Engineer: The target is an IDEAL domain-containing protein, possibly just one domain of it, with this sequence: MAQKFEIGEIVFVKTDLKAGYLYQNEIKTKGTYVSKSHKKYQGKFGIVQAYVRGGYELRFGAEYDMNSIYYDEMLEKFIDLVAKNIEVSTETSNLVRYLEIHNIQRCIDNALTTRMFETDRDGFNKLVDTYNELSKR

The starting design is a 94-residue minibinder: MRRIELELFEPGDRYYAKYKIVIIDDGKEITARFYESLGGGRWRLVDTASIDVDPSLSEQENLDRAIQVIARRAKSLGIDFDDFNVLADFKDDN

Here is the predicted structure of the unmutated complex.
């Protein structure tokens, strides 16, 4: 499956997007060059709203960036970014788990709204499995 | 031989590219054809560029160099990639 990020997932737009560099999807069939809109939102967290033309449309709070498509090389998963920056404190670990659970809850809510269980049953089941795993911890 | 098509969409236009750049890499030379949309699925060729491949560099390095030249050439035509939603599509051109 070429889709790396799920609808409703929180992603991070990398901070050092380079003009003139081609940012591609995972399988290297499509890509984009940095636009003014990409630069406006670099270093921000966005929510995946759609998977189109091999890339992603993102929402940044109340602002839906309909003018740009973001490709895999521009983005990091929120969960992966937080895991890399977790300090060993118990309070920090609890906060990270809380945010991960909320992110998955938002992904499931969006998947129900978009009827993902009808269009991508395996992807929906993985979301539910991820939620159940995180909730046990 | 590789064929890369760059479609340049104005912000807010999800349906129609204003410009198209067709890049052909035959291993010895990278050529680019710059097109402007005339509407109705028609395109006008407005410029061409040719970039020599450096055999000491990888395919990706040569493409990256070529894209810098292409972007500068586009800028001289009044086409700044920063102002567009630029979508690249890699096509199998056997």
């Amino acid at each position: 499956m070429a889709q790396k990020f799920e609808i409703g997932e929180i992603v991070f737009v990398k901070t050092d997007l380079k003009a003139g560099y081609l940012y591609q999807n995972e399988i290297k069939t499509k890509g984009t060059y940095v636009s003014k809109s990409h630069k406006k939102y670099q270093g921000k967290f966005g929510i995946v709203q759609a998977y189109v033309r091999g890339g992603y449309e993102l929402r940044f709070g109340a602002e839906y960036d309909m003018n740009s498509i973001y490709y895999d090389e521009m983005l990091e998963k929120f969960i992966d970014l937080v895991a890399k920056n977790i300090e060993v404190s118990t309070e920090t670990s609890n906060l990270v788990r809380y945010l991960e659970i909320h992110n998955i809850q938002r992904c499931i809510d969006n998947a129900l709204t978009t009827r993902m269980f009808e269009t991508d049953r395996d992807g929906f089941n993985k979301l539910v499995d991820t939620y159940n795993e995180l909730s046990k911890r | 031989m590789r064929r890369i098509e760059l479609e340049l969409f104005e912000p807010g236009d999800r349906y129609y590219a204003k410009y198209k750049i067709v890049i052909i890499d035959d291993g010895k030379e990278i050529t680019a054809r710059f097109y402007e949309s005339l509407g109705g699925g028609r395109w006008r060729l407005v410029d061409t560029a040719s970039i020599d491949v450096d055999p000491s560099l990888s395919e990706q390095e040569n493409l990256d160099r070529a894209i810098q030249v292409i972007a500068r050439r586009a800028k001289s035509l009044g086409i700044d990639f920063d102002d567009f939603n630029v979508l690249a599509d890699f096509k199998d051109d056997n």

How does it sit on the target?

Analyst: Every structure and binding effect here comes from computation rather than measurement. The binder's fifth strand pairs with the target's backbone: binder Val86, Ala88 and Phe90 hydrogen-bond to target Tyr33, Gly31 and Thr29, respectively. Binder Leu6, Ile67, Phe81 and Val86 gather around that tyrosine, while binder Leu87 rests against target Arg53 and Ile69. Salt bridges join binder Asp83 to target Lys36, binder Asp89 to target Lys30, and binder Arg14 to target Glu57.

Engineer: The first step is Phe81Met, in a binder loop where the phenylalanine lies against target Tyr33. In the computational model, does it tighten or loosen the complex?

Analyst: Neither; the modelled complex is about as tight as before, so the starting design remains the current lead. The variant can't be placed reliably, which leaves the methionine's contacts unknown.

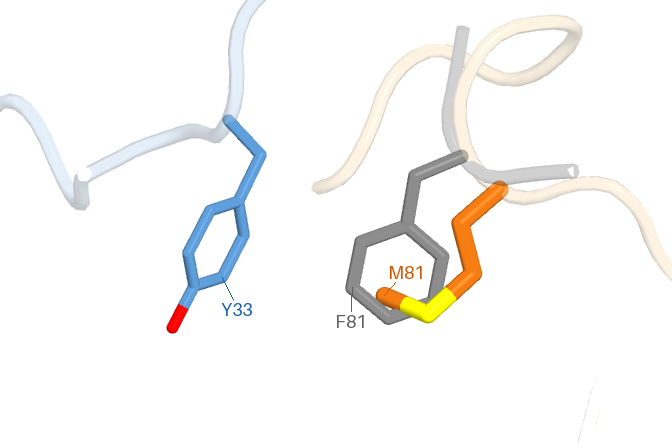
Phe81Met is shown with the old side chain in gray, the new one in orange and target Tyr33 in blue. Here and below, any dashes link polar atoms that lie close in one sampled model; the text follows the consensus of the predictions, so the two can differ.

Engineer: Is Phe81Arg, replacing the same neighbor of target Tyr33, a gain-of-affinity substitution?

Analyst: No, predicted affinity is essentially unchanged, and it isn't kept. Arginine still contacts target Tyr33, and binder Ala88 reaches target Leu22, but binder Pro11 and Gly12 lose target Asn67, and binder Val86 loses its backbone bond to the tyrosine. An aromatic ring seems dispensable at position 81.

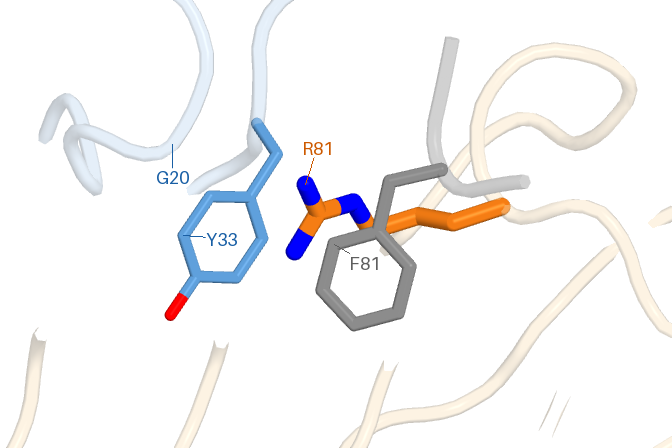
Phe81Arg is shown with target Gly20 and Tyr33.

Engineer: Binder Val86, in the fifth strand, makes backbone hydrogen bonds with target Thr32 and Tyr33 and leans on the latter. Is Val86Pro an upgrade over the current lead?

Analyst: No, it's a predicted downgrade. There is no dependable structure to inspect, but proline lacks a backbone amide hydrogen and may distort the pairing strand.

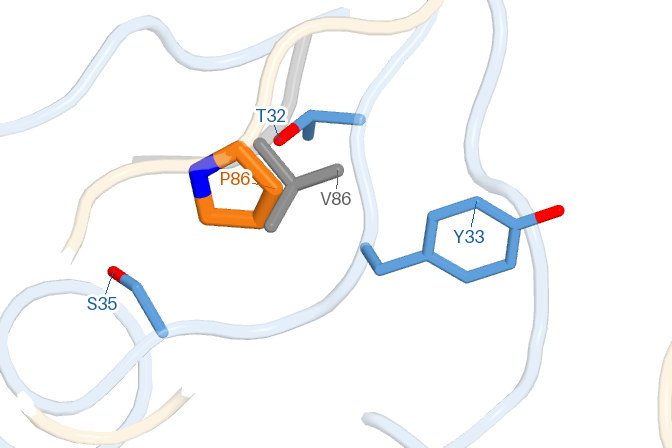
Val86Pro appears beside target Thr32, Tyr33 and Ser35.

Engineer: Along that strand, binder Ala88 sits against target Gly31, bonded backbone to backbone. How does Ala88Asp look for binding?

Analyst: Poor; predicted binding deteriorates. The new contacts are uncertain, though a carboxylate would plausibly be costly to bury so close to the target's backbone.

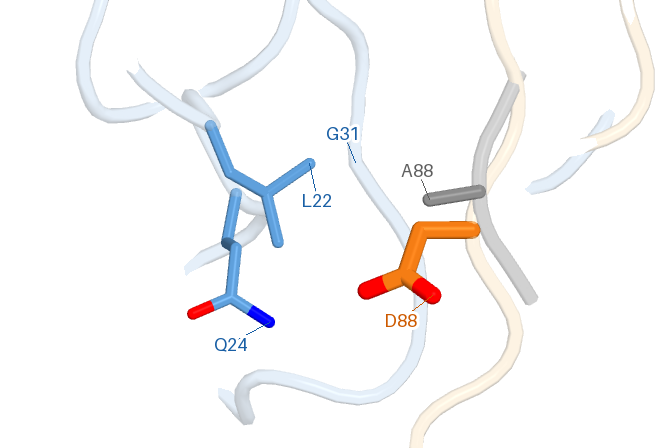
Ala88Asp is drawn with target Leu22, Gln24 and Gly31.

Engineer: Leu6, in the binder's first strand, touches target Tyr33. Is Leu6Trp harmful or helpful to the complex?

Analyst: Harmful, by the prediction. No trustworthy arrangement emerges, so it is only a guess that the bulky indole crowds the residues around that tyrosine.

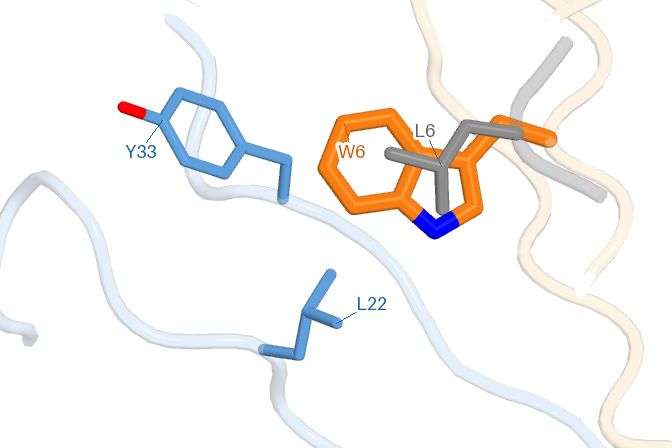
Leu6Trp is shown near target Leu22 and Tyr33.

Engineer: Asn85, in the binder's fifth strand, hydrogen-bonds to the backbone of target Asn67. Does Asn85His tighten or loosen the modelled complex?

Analyst: Neither, so asparagine stays. Histidine preserves the hydrogen bond and adds packing with target Asn67 and Ser68, while binder Pro11 loses its contact with Asn67. The changes may simply offset each other.

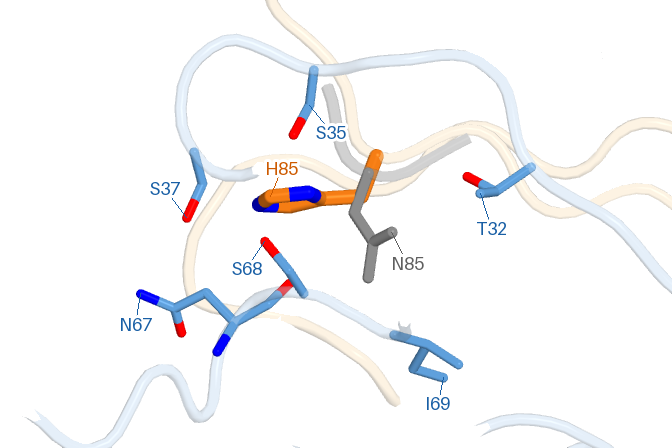
Asn85His appears among target residues including Asn67, Ser68 and Ile69.

Engineer: Back at binder Ala88, the partner of target Gly31, is Ala88Glu a gain-of-affinity substitution?

Analyst: No, it reduces predicted affinity. Its geometry is unresolved, but both acidic replacements fare worse, suggesting that extra reach doesn't make a negative charge acceptable here.

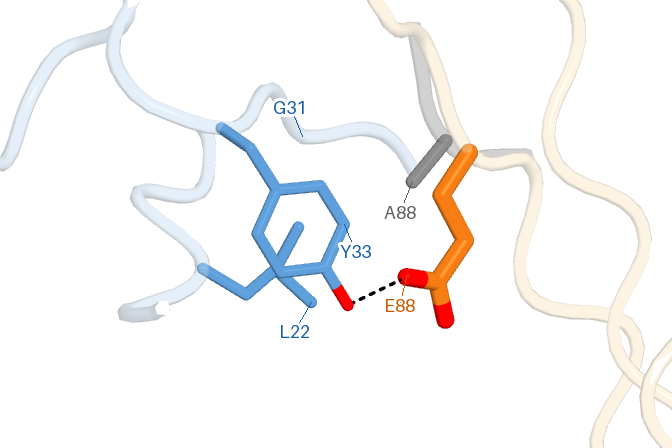
Ala88Glu is shown with target Leu22, Gly31 and Tyr33.

Engineer: And is Ala88Thr, at that same spot against target Gly31, an upgrade?

Analyst: No, it's a sideways move in predicted binding, and alanine is retained. This variant also lacks a reliable placement. Since a small, neutral side chain is tolerated, charge may have been the trouble with the acids.

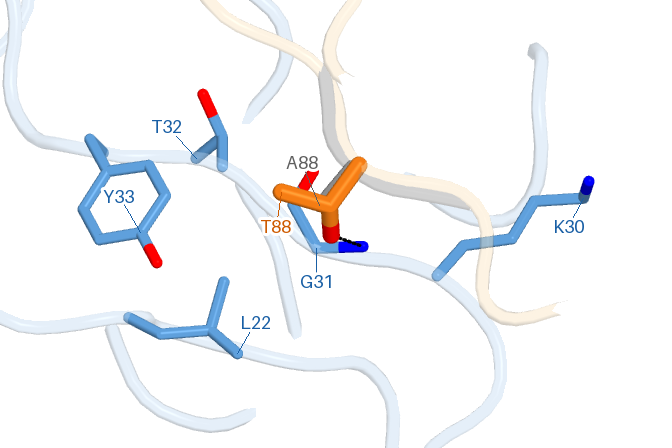
Ala88Thr is drawn with target Leu22 and the stretch from Lys30 to Tyr33.

Engineer: How does Val86Met look for binding? It replaces the strand valine that bonds to target Thr32 and Tyr33.

Analyst: Poor; binding is computed to weaken, with no clear picture of the new contacts. Valine's branched side chain favors strand geometry, which might explain why it outperforms both methionine and proline.

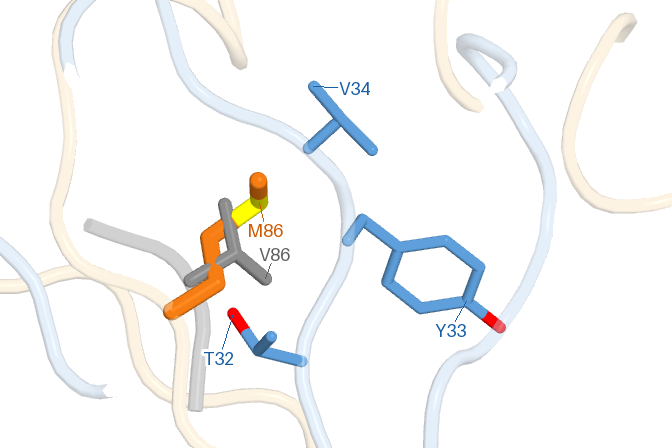
Val86Met appears with target Thr32, Tyr33 and Val34.

Engineer: Asp82, in a binder loop, shares a backbone hydrogen bond with target Lys36. Is Asp82Glu harmful or helpful?

Analyst: Helpful in the model, and this becomes the current lead. Glutamate keeps that bond and adds a salt bridge to target Lys39, probably because its extra methylene brings the charge within reach. The gain comes despite binder Pro11 losing target Asn67 and binder Val86 losing its backbone bond to target Tyr33.

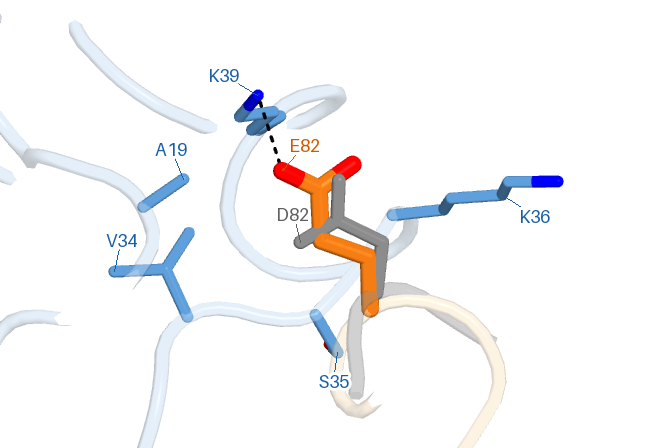
Asp82Glu is shown with target residues including Ala19, Lys36 and Lys39.

Engineer: Gln68, on the binder's first helix, only grazes target Gly20. Does Gln68Tyr tighten or loosen the complex?

Analyst: It loosens the modelled complex greatly. The tyrosine can't be located with confidence. A large, rigid ring may not fit where the helix approaches the target, but the original light contact doesn't explain so large a loss.

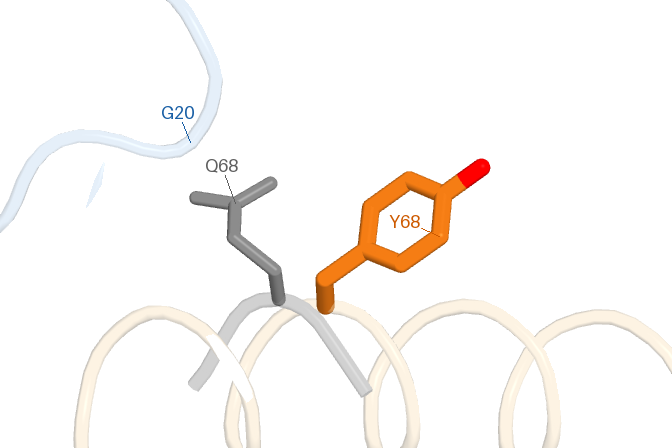
Gln68Tyr is drawn beside target Gly20.

Engineer: Leu87, in the binder's fifth strand, lies against target Arg53 and Ile69. Is Leu87Phe a gain-of-affinity substitution?

Analyst: Yes, predicted affinity improves, and it joins Asp82Glu in the current lead. Phenylalanine has the same two partners, and its flat ring may cover the arginine and isoleucine better. Elsewhere, binder Arg14 gains a hydrogen bond to the backbone of target Met66, and binder Ile67 gains packing with target Leu22 and a backbone hydrogen bond to target Tyr33.

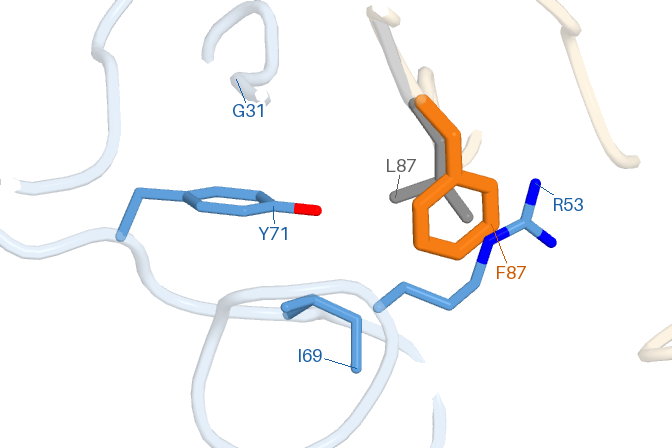
Leu87Phe appears with target Gly31, Arg53, Ile69 and Tyr71.

Engineer: The next step, Phe87Gln, replaces that ring against target Arg53 and Ile69. Is it an upgrade over the current lead?

Analyst: No, the prediction makes it a downgrade. Glutamine touches and hydrogen-bonds to target Arg53 but gives up Ile69. The polar bond apparently doesn't repay the lost nonpolar packing.

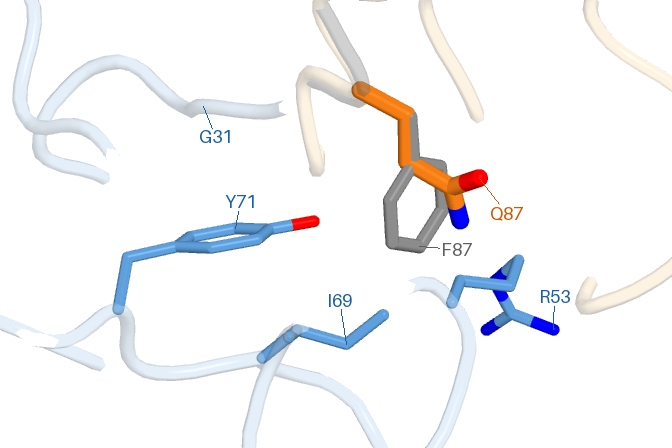
Phe87Gln is shown with target Gly31, Arg53, Ile69 and Tyr71.

Engineer: Binder Asp89, on the same strand, rests against target Lys30 and forms a salt bridge with it. How does Asp89Ser look?

Analyst: Poor; binding is expected to deteriorate. Serine only brushes target Thr29 and Lys30. Binder Phe87 picks up target Tyr71, but the contacts that binder Arg14 and Ile67 gained with Leu87Phe disappear. Losing the charge pair is the likeliest cause.

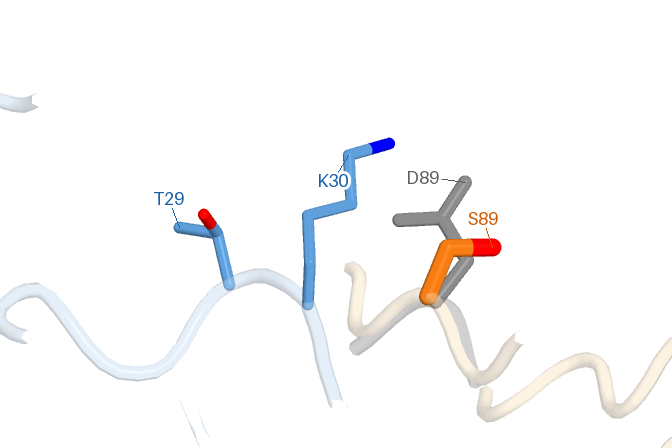
Asp89Ser is drawn with target Thr29 and Lys30.

Engineer: Now Phe81Met is made on the current lead, where the loop phenylalanine still meets target Tyr33. Is it harmful or helpful?

Analyst: Helpful, by a large predicted margin, and it is carried forward. Methionine keeps the contact with target Tyr33 while the surroundings rearrange. Binder Leu6 trades that tyrosine for target Leu22, binder Asp64 meets target Tyr21, and binder Ile67 reaches target Gly20. Binder Ile67 also loses its hydrogen bond to target Tyr33, and binder Gln68 leaves target Tyr21.

The flexible side chain may let the helix settle differently. Because this substitution was neutral in the starting design, its benefit appears to depend on Asp82Glu, Leu87Phe or both.

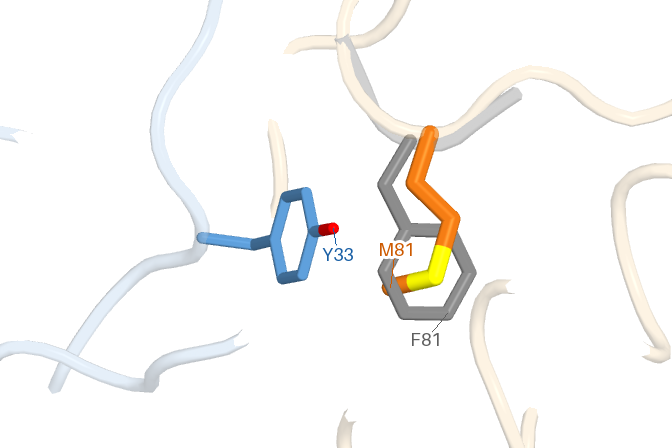
Phe81Met appears beside target Tyr33.

Engineer: In this lead, the binder's loop residue Arg14 makes only glancing contact with target Arg53 and Met66. Does Arg14Tyr tighten or loosen the complex?

Analyst: It loosens the computed complex. Tyrosine just skims target Met66 and Asn67. Both side chains are marginal to the interface, so the contacts don't account for the loss.

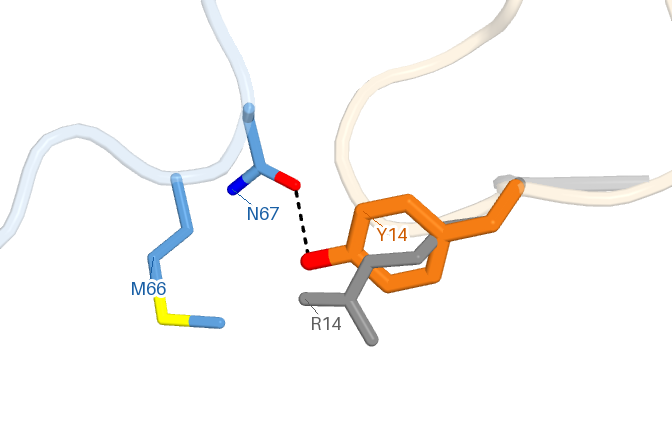
Arg14Tyr is shown with target Met66 and Asn67.

Engineer: Asp83, in a binder loop, forms a salt bridge with target Lys36. Is Asp83Lys a gain-of-affinity substitution?

Analyst: No, it sharply reduces predicted affinity. The new lysine lies against target Lys36, putting two positive charges together, and binder Ile67 loses contact with target Tyr21. Turning attraction into repulsion probably explains the size of the drop.

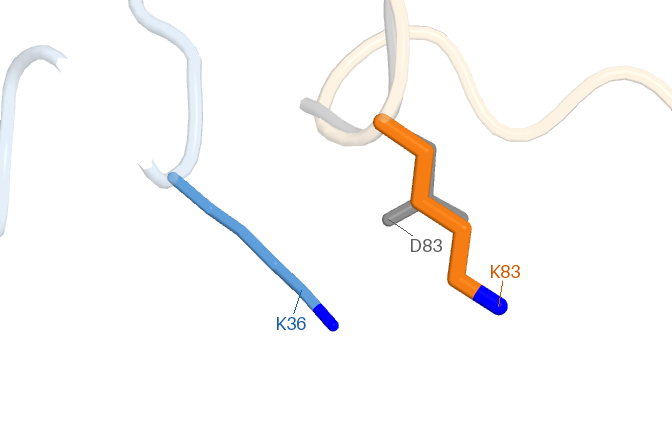
Asp83Lys is drawn beside target Lys36.

Engineer: Returning to binder Phe87, against target Arg53 and Ile69, is Phe87Tyr an upgrade?

Analyst: No, it's a downgrade in modelled binding. Tyrosine retains both partners, so the contacts alone give no reason. Its hydroxyl may be costly to shield from water, consistent with polar glutamine also falling short of phenylalanine.

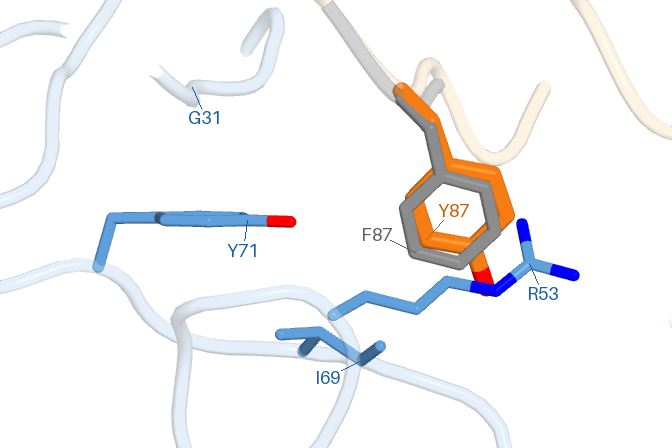
Phe87Tyr appears with target Gly31, Arg53, Ile69 and Tyr71.

Engineer: Which design comes out best overall?

Analyst: The one carrying Asp82Glu, Leu87Phe and Phe81Met. It is predicted to bind far better than the start, with a confidently modelled interface. Its sequence is: MRRIELELFEPGDRYYAKYKIVIIDDGKEITARFYESLGGGRWRLVDTASIDVDPSLSEQENLDRAIQVIARRAKSLGIDMEDFNVFADFKDDN

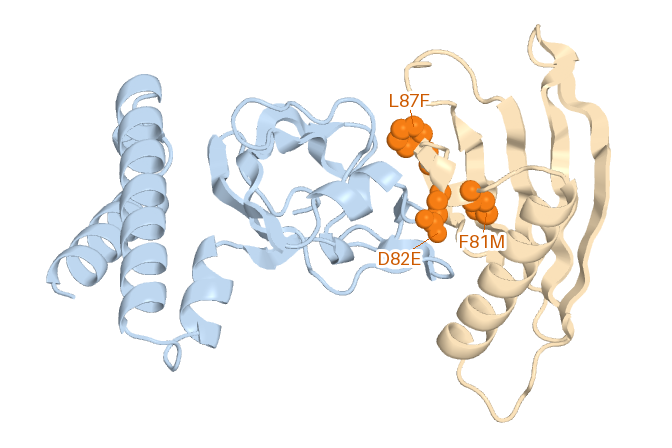
The whole final complex is shown with the target in pale blue, the binder in pale orange and the side chains that differ from the start as orange spheres.

Engineer: So what does this target want from a binder?

Analyst: The predictions favor a strand running along target Thr29 to Tyr33. On the binder, that means valine at 86, a small, uncharged residue at 88 against target Gly31, and phenylalanine at 87 over target Arg53 and Ile69. Binder Phe90 contacts target Leu22, Gln24, Thr29 and Lys30, and binder Ile67 covers target Gly20, Tyr21, Leu22 and Tyr33, though neither position is varied here.

They also favor acids facing the target's lysines: binder Glu82 for Lys39, Asp83 for Lys36 and Asp89 for Lys30. With binder Glu82 and Phe87 present, methionine is preferred at 81 beside target Tyr33, so a neutral substitution can deserve another look once the interface changes.

On the binder, the predictions argue against proline or methionine at 86, acids at 88, glutamine or tyrosine at 87, serine at 89, tryptophan at 6 and tyrosine at 14. They weigh most heavily against tyrosine at 68 and lysine at 83.